# Binder Substitutions Against a Cro/CI Family Transcriptional Regulator

The target is a Cro/CI family transcriptional regulator from the *Pseudomonas syringae* group.

Target sequence: MQNFGERLIEERRKSALSQSEFAAMGGVRANAQANYEMGKRKPKLDYLAAIAKGGVDVLYVVTGQHVPVSSTGLNVREVEVIQDFRKLNDGDQRAVERISSSLPKHGPVPTRPALSNHVSENSSLI

Starting binder sequence: SEEDEEEDILLDFLYSQDPKDYRKALAYIRRLIRRLKKSGSGSSNDEKVQLLQRLYRQFLIRLQ

The two are predicted to dock like this:
């Protein structure tokens, strides 16, 4: 069973920050960060808000549950891609990220929720 | 302070990982957002409010 400290380590590794850099992002010293990662202390709201500003999935850290993919305004195809991605081990996830970043891009930027200014034959891009 | 007590209660619900506690967390989230907006203009309170608003929406989706 995974505790919040282990989930916090996972999020730090995803951020590519060192333990001390991650601690600074959360507004704490490195030894406080180490205590959080060992599960010896439960992070408080100030810390959680600071790392959330840095892009950390705080819902996952605290509850063990990711943001539901279906709640993100993604279409079915995108949901399936993300669900499959989440099942990959760390090495395969990095491989997929490398492939995605290196392929030529031809369409609208999918991270922009208001891309309605261009002519689109498919109005259900969510 | 009253805000500190409400934060501790909310976090206890969240860290418990019990789905029935998520409904109680919604009530505390809403109250805490209101108090933080009322008492503070600091950037720290703004960051807490933004996190709490995101958590509120995420829990609402889960409880629908």
């Amino acid at each position: 069973m995974q505790n919040f400290g282990e989930r916090l380590i996972e999020e730090r590794r995803k951020s590519a920050l060192s333990q001390s850099e991650f601690a600074a992002m959360g507004g704490v010293r490195a030894n406080a960060q180490a205590n959080y990662e060992m599960g010896k202390r439960k992070p408080k709201l100030d810390y959680l808000a600071a790392i959330a500003k840095g892009g950390v999935d705080v819902l996952y850290v605290v509850t063990g549950q990711h943001v539901p993919v279906s709640s993100t305004g993604l279409n079915v195809r995108e949901v399936e891609v993300i669900q499959d991605f989440r099942k990959l081990n760390d090495g395969d996830q990095r491989a997929v990220e490398r492939i995605s970043s290196s392929l030529p891009k031809h369409g609208p930027v999918p991270t922009r929720p208001a891309l309605s200014n261009h002519v689109s034959e498919n109005s259900s891009l969510i | 302070s009253e805000e500190d007590e409400e934060e501790d209660i909310l976090l206890d619900f969240l860290y418990s990982q019990d789905p029935k506690d998520y409904r109680k967390a919604l009530a505390y989230i809403r109250r805490l957002i209101r108090r933080l907006k009322k008492s503070g203009s600091g950037s720290s309170n703004d960051e807490k409010v933004q996190l709490l608003q995101r958590l509120y929406r995420q829990f609402l989706i889960r409880l629908q």

The structures and the effects on binding described here were all computed from models, and none has been tested at the bench.

## Trial 1: L51K

The first substitution replaced Leu51, in the binder's third helix, with lysine. In the L51K variant, recognition of the target was predicted to be far poorer. In the starting design, Leu51 sat against target residues Leu48, Ala49 and Val58, a nonpolar patch. With lysine there, the model did not settle on a dependable docked arrangement, so no new contacts can be read. A likely reason is that a charged side chain is costly to bury against nonpolar neighbors. The starting design remained the incumbent.

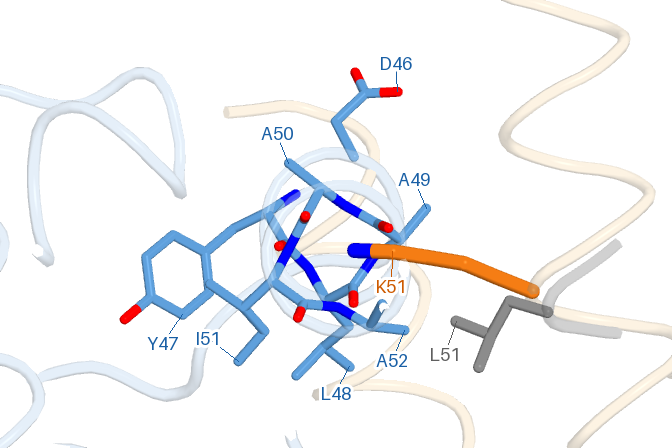
Close-up of L51K, with the variant laid onto the earlier design's pose, near target residues Leu48 and Ala49; the old side chain is gray, the new one orange and the target's residues blue. Here and below, any dashes link polar atoms that lie close in one sampled model; the discussion ignores those that don't recur across predictions.

## Trial 2: Y22L

The second trial changed Tyr22, in the binder's second helix, to leucine. Against the incumbent, Y22L was predicted to leave the binder essentially unchanged. Tyr22 had touched the target's Thr63, and Leu22 made no steady contact with the target at all. Elsewhere, the binder's Arg62 lost its contact with target Pro68. Since these losses carried little predicted cost, the tyrosine's contact with Thr63 probably contributed little in this design. The substitution was not carried forward.

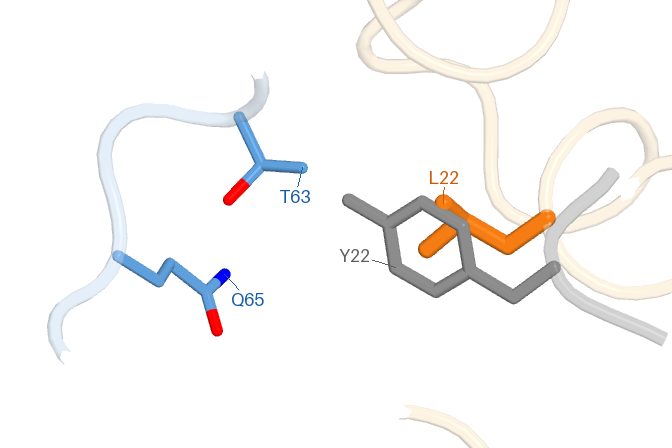
Close-up of Y22L near target residues Thr63 and Gln65.

## Trial 3: R62K

Arg62, near the end of the binder's third helix, was replaced by lysine. The takeaway for R62K is that predicted binding held steady. Arg62 had hydrogen-bonded to the target's Gln65 and had also rested against Gln65 and Pro68. Lys62 kept only the contact with Gln65, and the binder's Tyr22 lost its contact with target Thr63. Both side chains are long and positively charged, which may be why the exchange mattered so little. The incumbent stayed as it was.

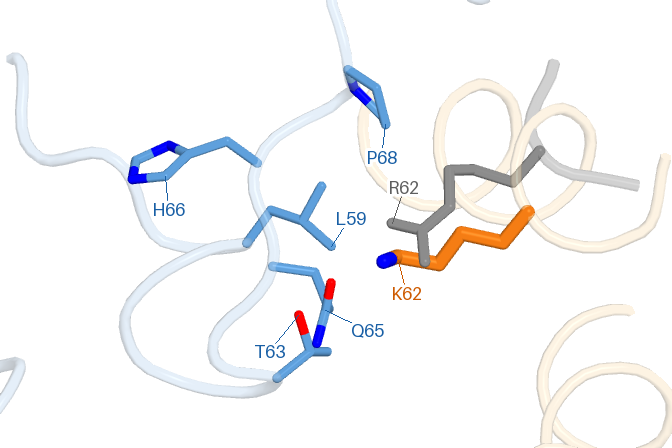
Close-up of R62K near target residues Gln65 and Pro68.

## Trial 4: Q58S

Gln58, also in the third helix, was changed to serine. Per the model, Q58S probably enhanced recognition of the target. Gln58 had lain against target residues Leu59 and Val67, whereas Ser58 touched Pro68 instead. Serine is much smaller than glutamine, and one plausible reading is that the shorter side chain let this part of the helix fit the surface more comfortably. The contacts alone do not prove it. Q58S was carried forward, and the design containing it became the incumbent.

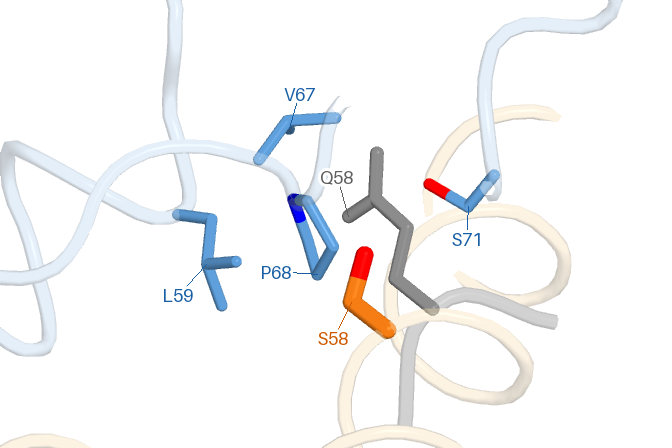
Close-up of Q58S near target residues Leu59, Val67 and Pro68.

## Trial 5: L52V

With Ser58 in place, Leu52 of the third helix was replaced by valine. The predicted verdict on L52V was strongly destabilizing for binding. Leu52 had rested against the target's Leu45, and Val52 still did. Around it, the binder's Glu7 gained a hydrogen bond to the backbone of target Leu45, while Arg62 lost one to the backbone of His66. Valine is smaller than leucine and probably filled the space beside Leu45 less well, though the contacts do not account for so large a drop. The substitution was dropped.

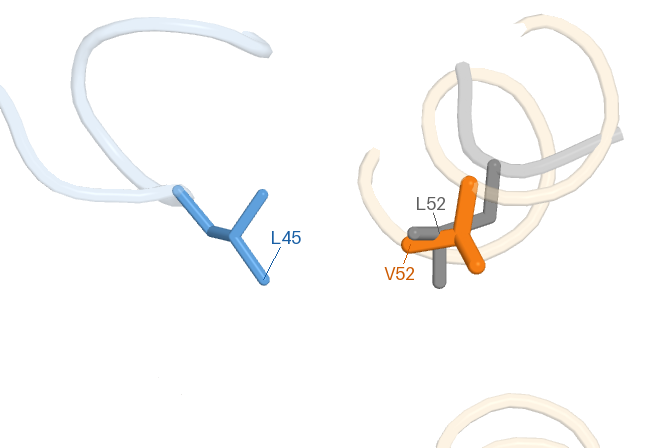
Close-up of L52V near target residue Leu45.

## Trial 6: R62A

Position 62 was then cut back to alanine. In the R62A variant, recognition of the target was predicted to be about as good as before. In the incumbent, Arg62 hydrogen-bonded to Gln65 and to the backbone of His66, and it rested against Gln65. Ala62 made no steady contact with the target, while the binder's Gln17 gained a hydrogen bond to the backbone of target Thr63. As with R62K, the arginine's interactions appeared to be worth little overall, perhaps because this polar edge of the interface is exposed to water. The incumbent was kept.

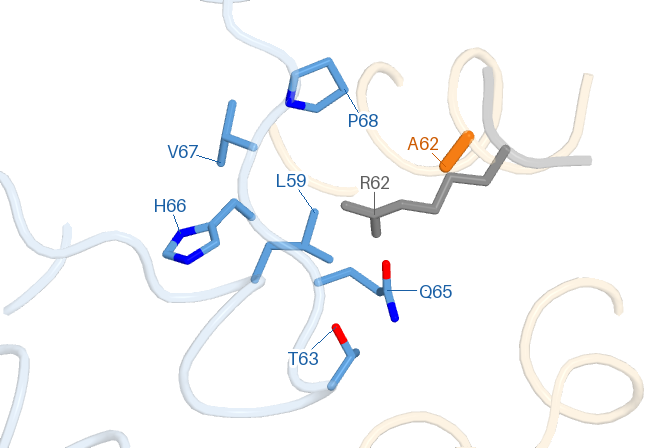
Close-up of R62A near target residues Gln65 and His66.

## Trial 7: E7P and L51R

Two substitutions were made together: Glu7 of the first helix became proline, and Leu51 became arginine. Against the incumbent, E7P with L51R was predicted to leave a far poorer binder. Glu7 had touched target Leu45, and Leu51 had held its place against Leu48, Ala49 and Val58. The model gave no trustworthy placement for the variant, so neither new residue's contacts can be described. Proline tends to disrupt helices, and arginine brings charge to a nonpolar patch; either could have done the harm, and this trial cannot separate them. Neither was carried forward.

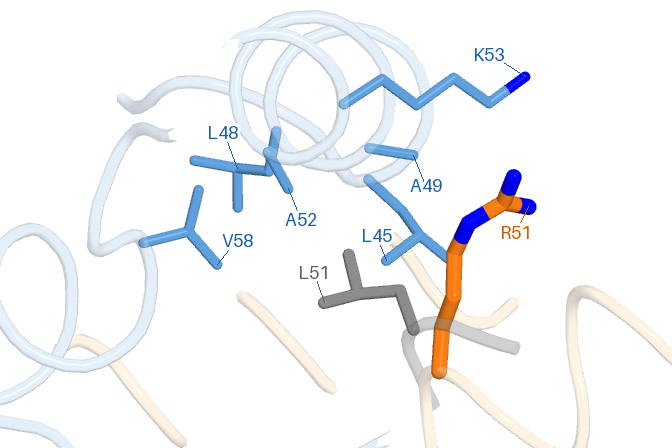
Close-up of L51R near target residues Leu48, Ala49 and Val58.

## Trial 8: L51Q

Leu51 was next changed to glutamine, which is polar but uncharged. The takeaway for L51Q is that predicted binding deteriorated badly. The leucine's contacts with target Leu48, Ala49 and Val58 were again the ones at stake, and again the variant could not be docked with any assurance. Because glutamine carries no charge, charge alone cannot explain the failures at this position. Polarity against a nonpolar patch is the simpler inference. Leu51 was retained.

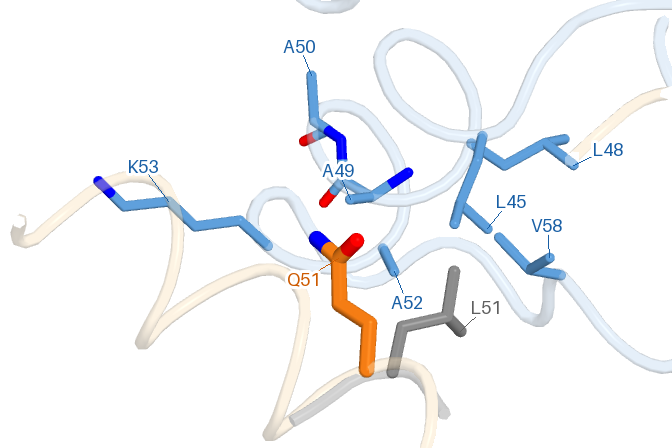
Close-up of L51Q, with the variant laid onto the earlier design's pose, near target residues Leu48, Ala49 and Val58.

## Trial 9: Y22Q

Tyr22 was revisited, this time with glutamine. Per the model, Y22Q probably impaired recognition of the target. Tyr22 had rested against target Thr63, and Gln22 made only a marginal contact there. The binder's Arg62 also lost its hydrogen bond to the backbone of target His66. Glutamine lacks the broad aromatic surface of tyrosine, which may explain the weaker contact. Yet Y22L, tried before Q58S was adopted, gave up the contact entirely at little predicted cost, so the contact is not the whole story. The incumbent stood.

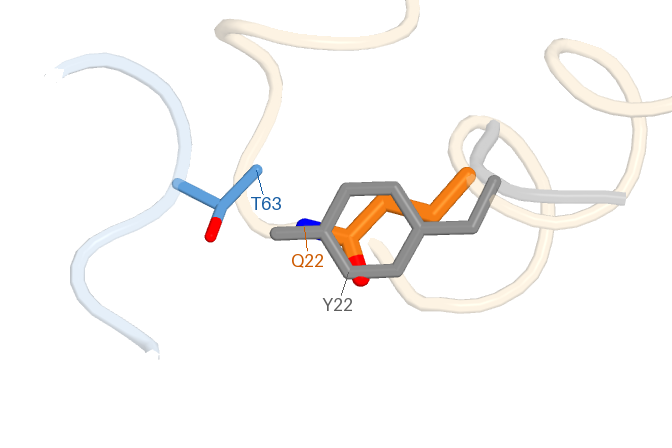
Close-up of Y22Q near target residue Thr63.

## Trial 10: Y22M

Methionine was the next residue placed at position 22. The predicted verdict on Y22M was destabilizing for binding. Met22 made no steady contact with the target, so the touch on Thr63 was lost. Other binder residues shifted too: Leu14 lost its contact with target Val62, and Arg62 lost its hydrogen bonds to Gln65 and to the backbone of His66, while Gln17 gained one to the backbone of Thr63. These wider losses may matter more than the contact at position 22 itself. Tyr22 was kept.

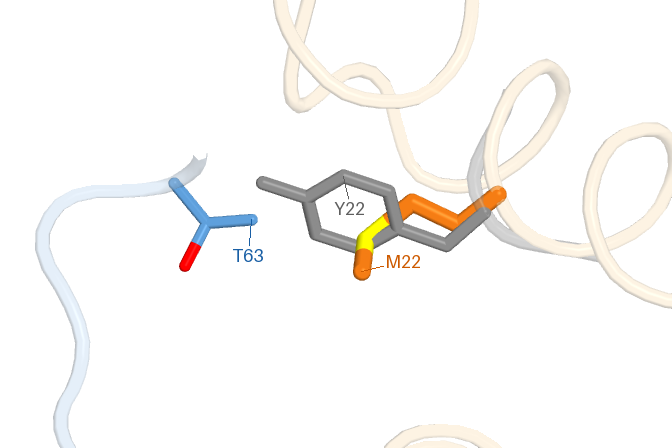
Close-up of Y22M near target residue Thr63.

## Trial 11: L26M and R62Y

This trial paired L26M, in the second helix, with R62Y, in the third. In the combined variant, recognition of the target was predicted to be better. Neither Leu26 nor Met26 made a steady contact with the target. Arg62 had hydrogen-bonded to Gln65 and to the backbone of His66; Tyr62 kept the bond to His66, gave up the one to Gln65, and rested against both Gln65 and Pro68. The binder's Glu7 also gained a hydrogen bond to the backbone of target Leu45. An aromatic ring may suit the surface around Pro68, but the pair was never split, so the gain belongs to both. Both substitutions were carried forward.

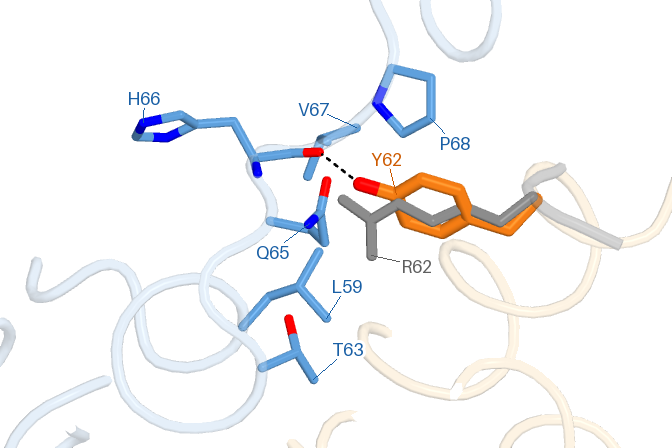
Close-up of R62Y near target residues Gln65, His66 and Pro68.

## Trial 12: E7Q and L52F

Glu7 became glutamine and Leu52 became phenylalanine in the new incumbent. Against that design, E7Q with L52F was predicted to leave a far poorer binder. Gln7 still touched target Leu45 but lost the hydrogen bond that Glu7 had made to its backbone. Phe52 still rested against Leu45, as Leu52 had. Gln17 gained a hydrogen bond to the backbone of Thr63. Phenylalanine is bulkier than leucine and may have crowded this site, but the two effects cannot be told apart. Both were set aside.

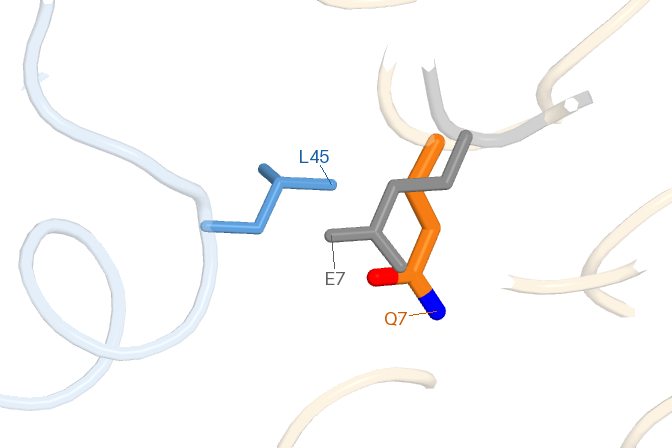
Close-up of E7Q, with the old binder laid onto the new pose, near target residue Leu45.

## Trial 13: L11S

Leu11, in the first helix, was replaced by serine. The takeaway for L11S is that predicted binding fell sharply. Leu11 had covered target residues Lys44 and Leu45; Ser11 made only a faint contact with Lys42. The disturbance spread: Gln17 moved from Thr63 to Met1, Phe59 lost Leu59, and Ile61 lost Pro68. A small polar side chain probably could not replace the nonpolar surface that leucine supplied. The incumbent was unchanged.

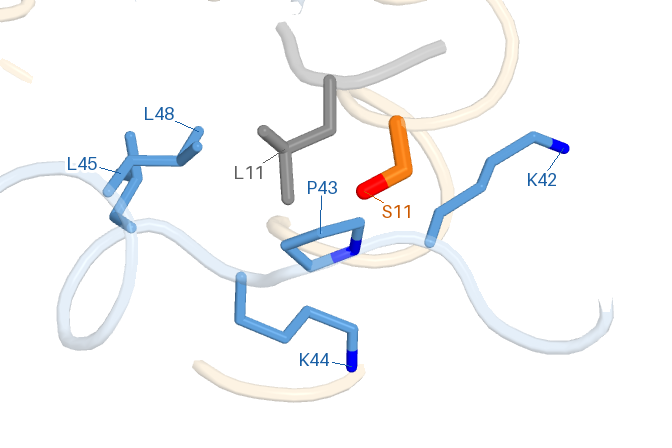
Close-up of L11S near target residues Lys42, Lys44 and Leu45.

## Trial 14: Y15F and S44D

Tyr15 of the first helix became phenylalanine, and Ser44 of the third helix became aspartate. Per the model, Y15F with S44D probably impaired recognition of the target. Phe15 stayed against target Phe4, Lys42 and Val62 and also touched Pro43, but the hydrogen bond from Tyr15 to the backbone of Pro43 was gone. Ser44 had hydrogen-bonded to the target's Asp46; Asp44 made no steady contact, plausibly because two negative charges repel. The binder's Asp12 gained a salt bridge with Lys42, and Gln17 gained a hydrogen bond to the backbone of Thr63. The cost cannot be divided between the substitutions, and neither was adopted.

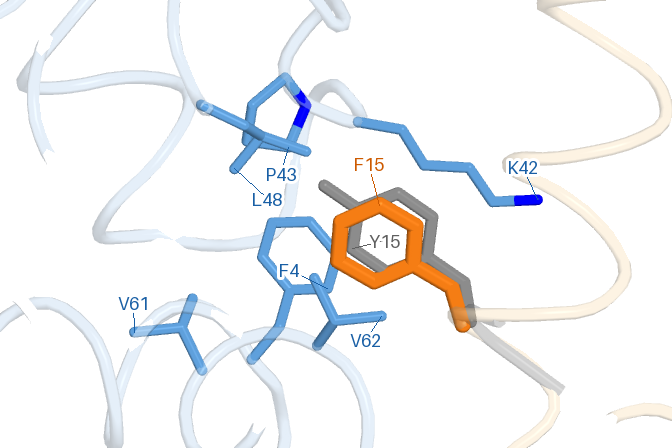
Close-up of Y15F near target residues Phe4, Lys42, Pro43 and Val62.

## Trial 15: L14V

Leu14, in the first helix, was shortened to valine. The predicted verdict on L14V was destabilizing for binding. Val14 still rested against target Val62, as Leu14 had. Gln17 gained a hydrogen bond to the backbone of Thr63, and Tyr62 gained a contact with Leu59, yet neither made up the difference. The smaller side chain may have filled the site less completely, although the contacts do not show this directly. Leu14 was kept.

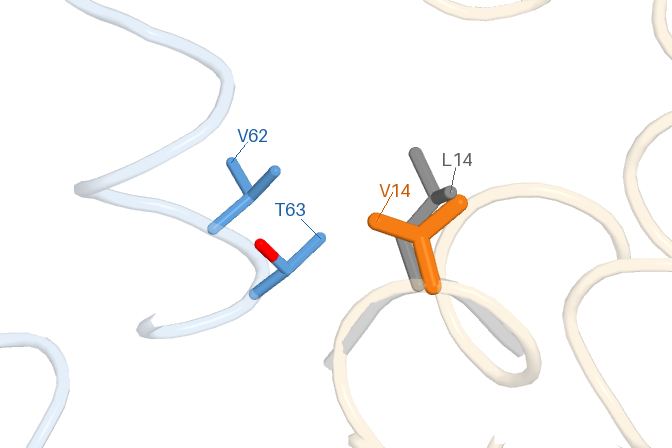
Close-up of L14V, with the old binder laid onto the new pose, near target residue Val62.

## Trial 16: Q17R

Gln17, in the loop after the first helix, was changed to arginine. In the Q17R variant, recognition of the target was predicted to be essentially intact. Gln17 had touched target Thr63. Arg17 kept that contact and added hydrogen bonds to the backbones of Gln2 and Thr63, while Tyr62 gained contacts with Leu59 and His66. Arg17 also sat close to the target's Arg7, and repulsion between the like charges may have offset the gains. The incumbent was retained.

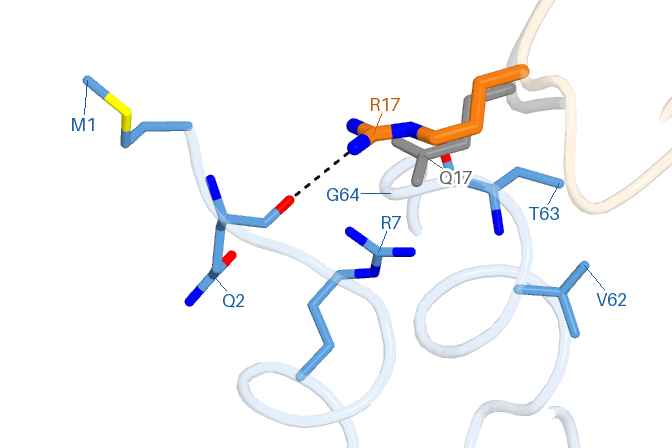
Close-up of Q17R near target residues Gln2, Arg7 and Thr63.

## The Final Design

The best design overall was the incumbent from Trial 11, carrying Q58S, L26M and R62Y. It was predicted to bind far better than the starting design, with a confidently modeled interface.

Final binder sequence: SEEDEEEDILLDFLYSQDPKDYRKAMAYIRRLIRRLKKSGSGSSNDEKVQLLQRLYRSFLIYLQ

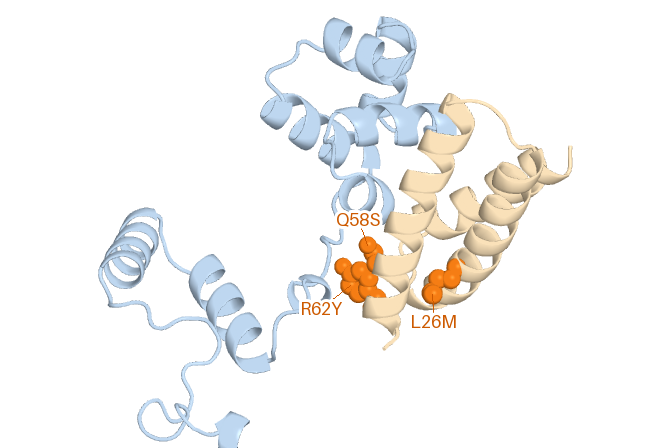
The whole final complex, with the target pale blue, the binder pale orange and the side chains that differ from the start shown as orange spheres.

## What This Target Wants from a Binder

The predictions favor a nonpolar core on the binder. Leucine at position 51, facing target Leu48, Ala49 and Val58, is the clearest case: lysine and glutamine each failed there alone, as did arginine alongside E7P. Leucine is also favored at position 11, where serine failed, and at position 14, where even valine cost something. At position 52, beside target Leu45, valine was much worse, and phenylalanine fared no better when paired with E7Q, so leucine's size seems to suit the site.

Around that core, polar and charged partners suit the target's charged residues. In the final model, the binder's Asp8 pairs with Lys44, Glu47 with Lys53, and Lys48 with Asp46, though none of these was tested by substitution. Keeping Tyr15 and Ser44 is the safer choice, but they were changed only together.

The edge near Gln65 and Pro68 is more forgiving. Position 62 tolerated lysine and alanine, and tyrosine was part of an improvement shared with L26M. Serine is favored over glutamine at position 58. Position 22 is less clear: leucine was tolerated in the starting design, while glutamine and methionine were worse in a later one. Position 17 accepted arginine without benefit.

Above all, the predictions advise against polar side chains at positions 11 and 51, and against placing new negative charge beside target Asp46 or counting on new positive charge near target Arg7.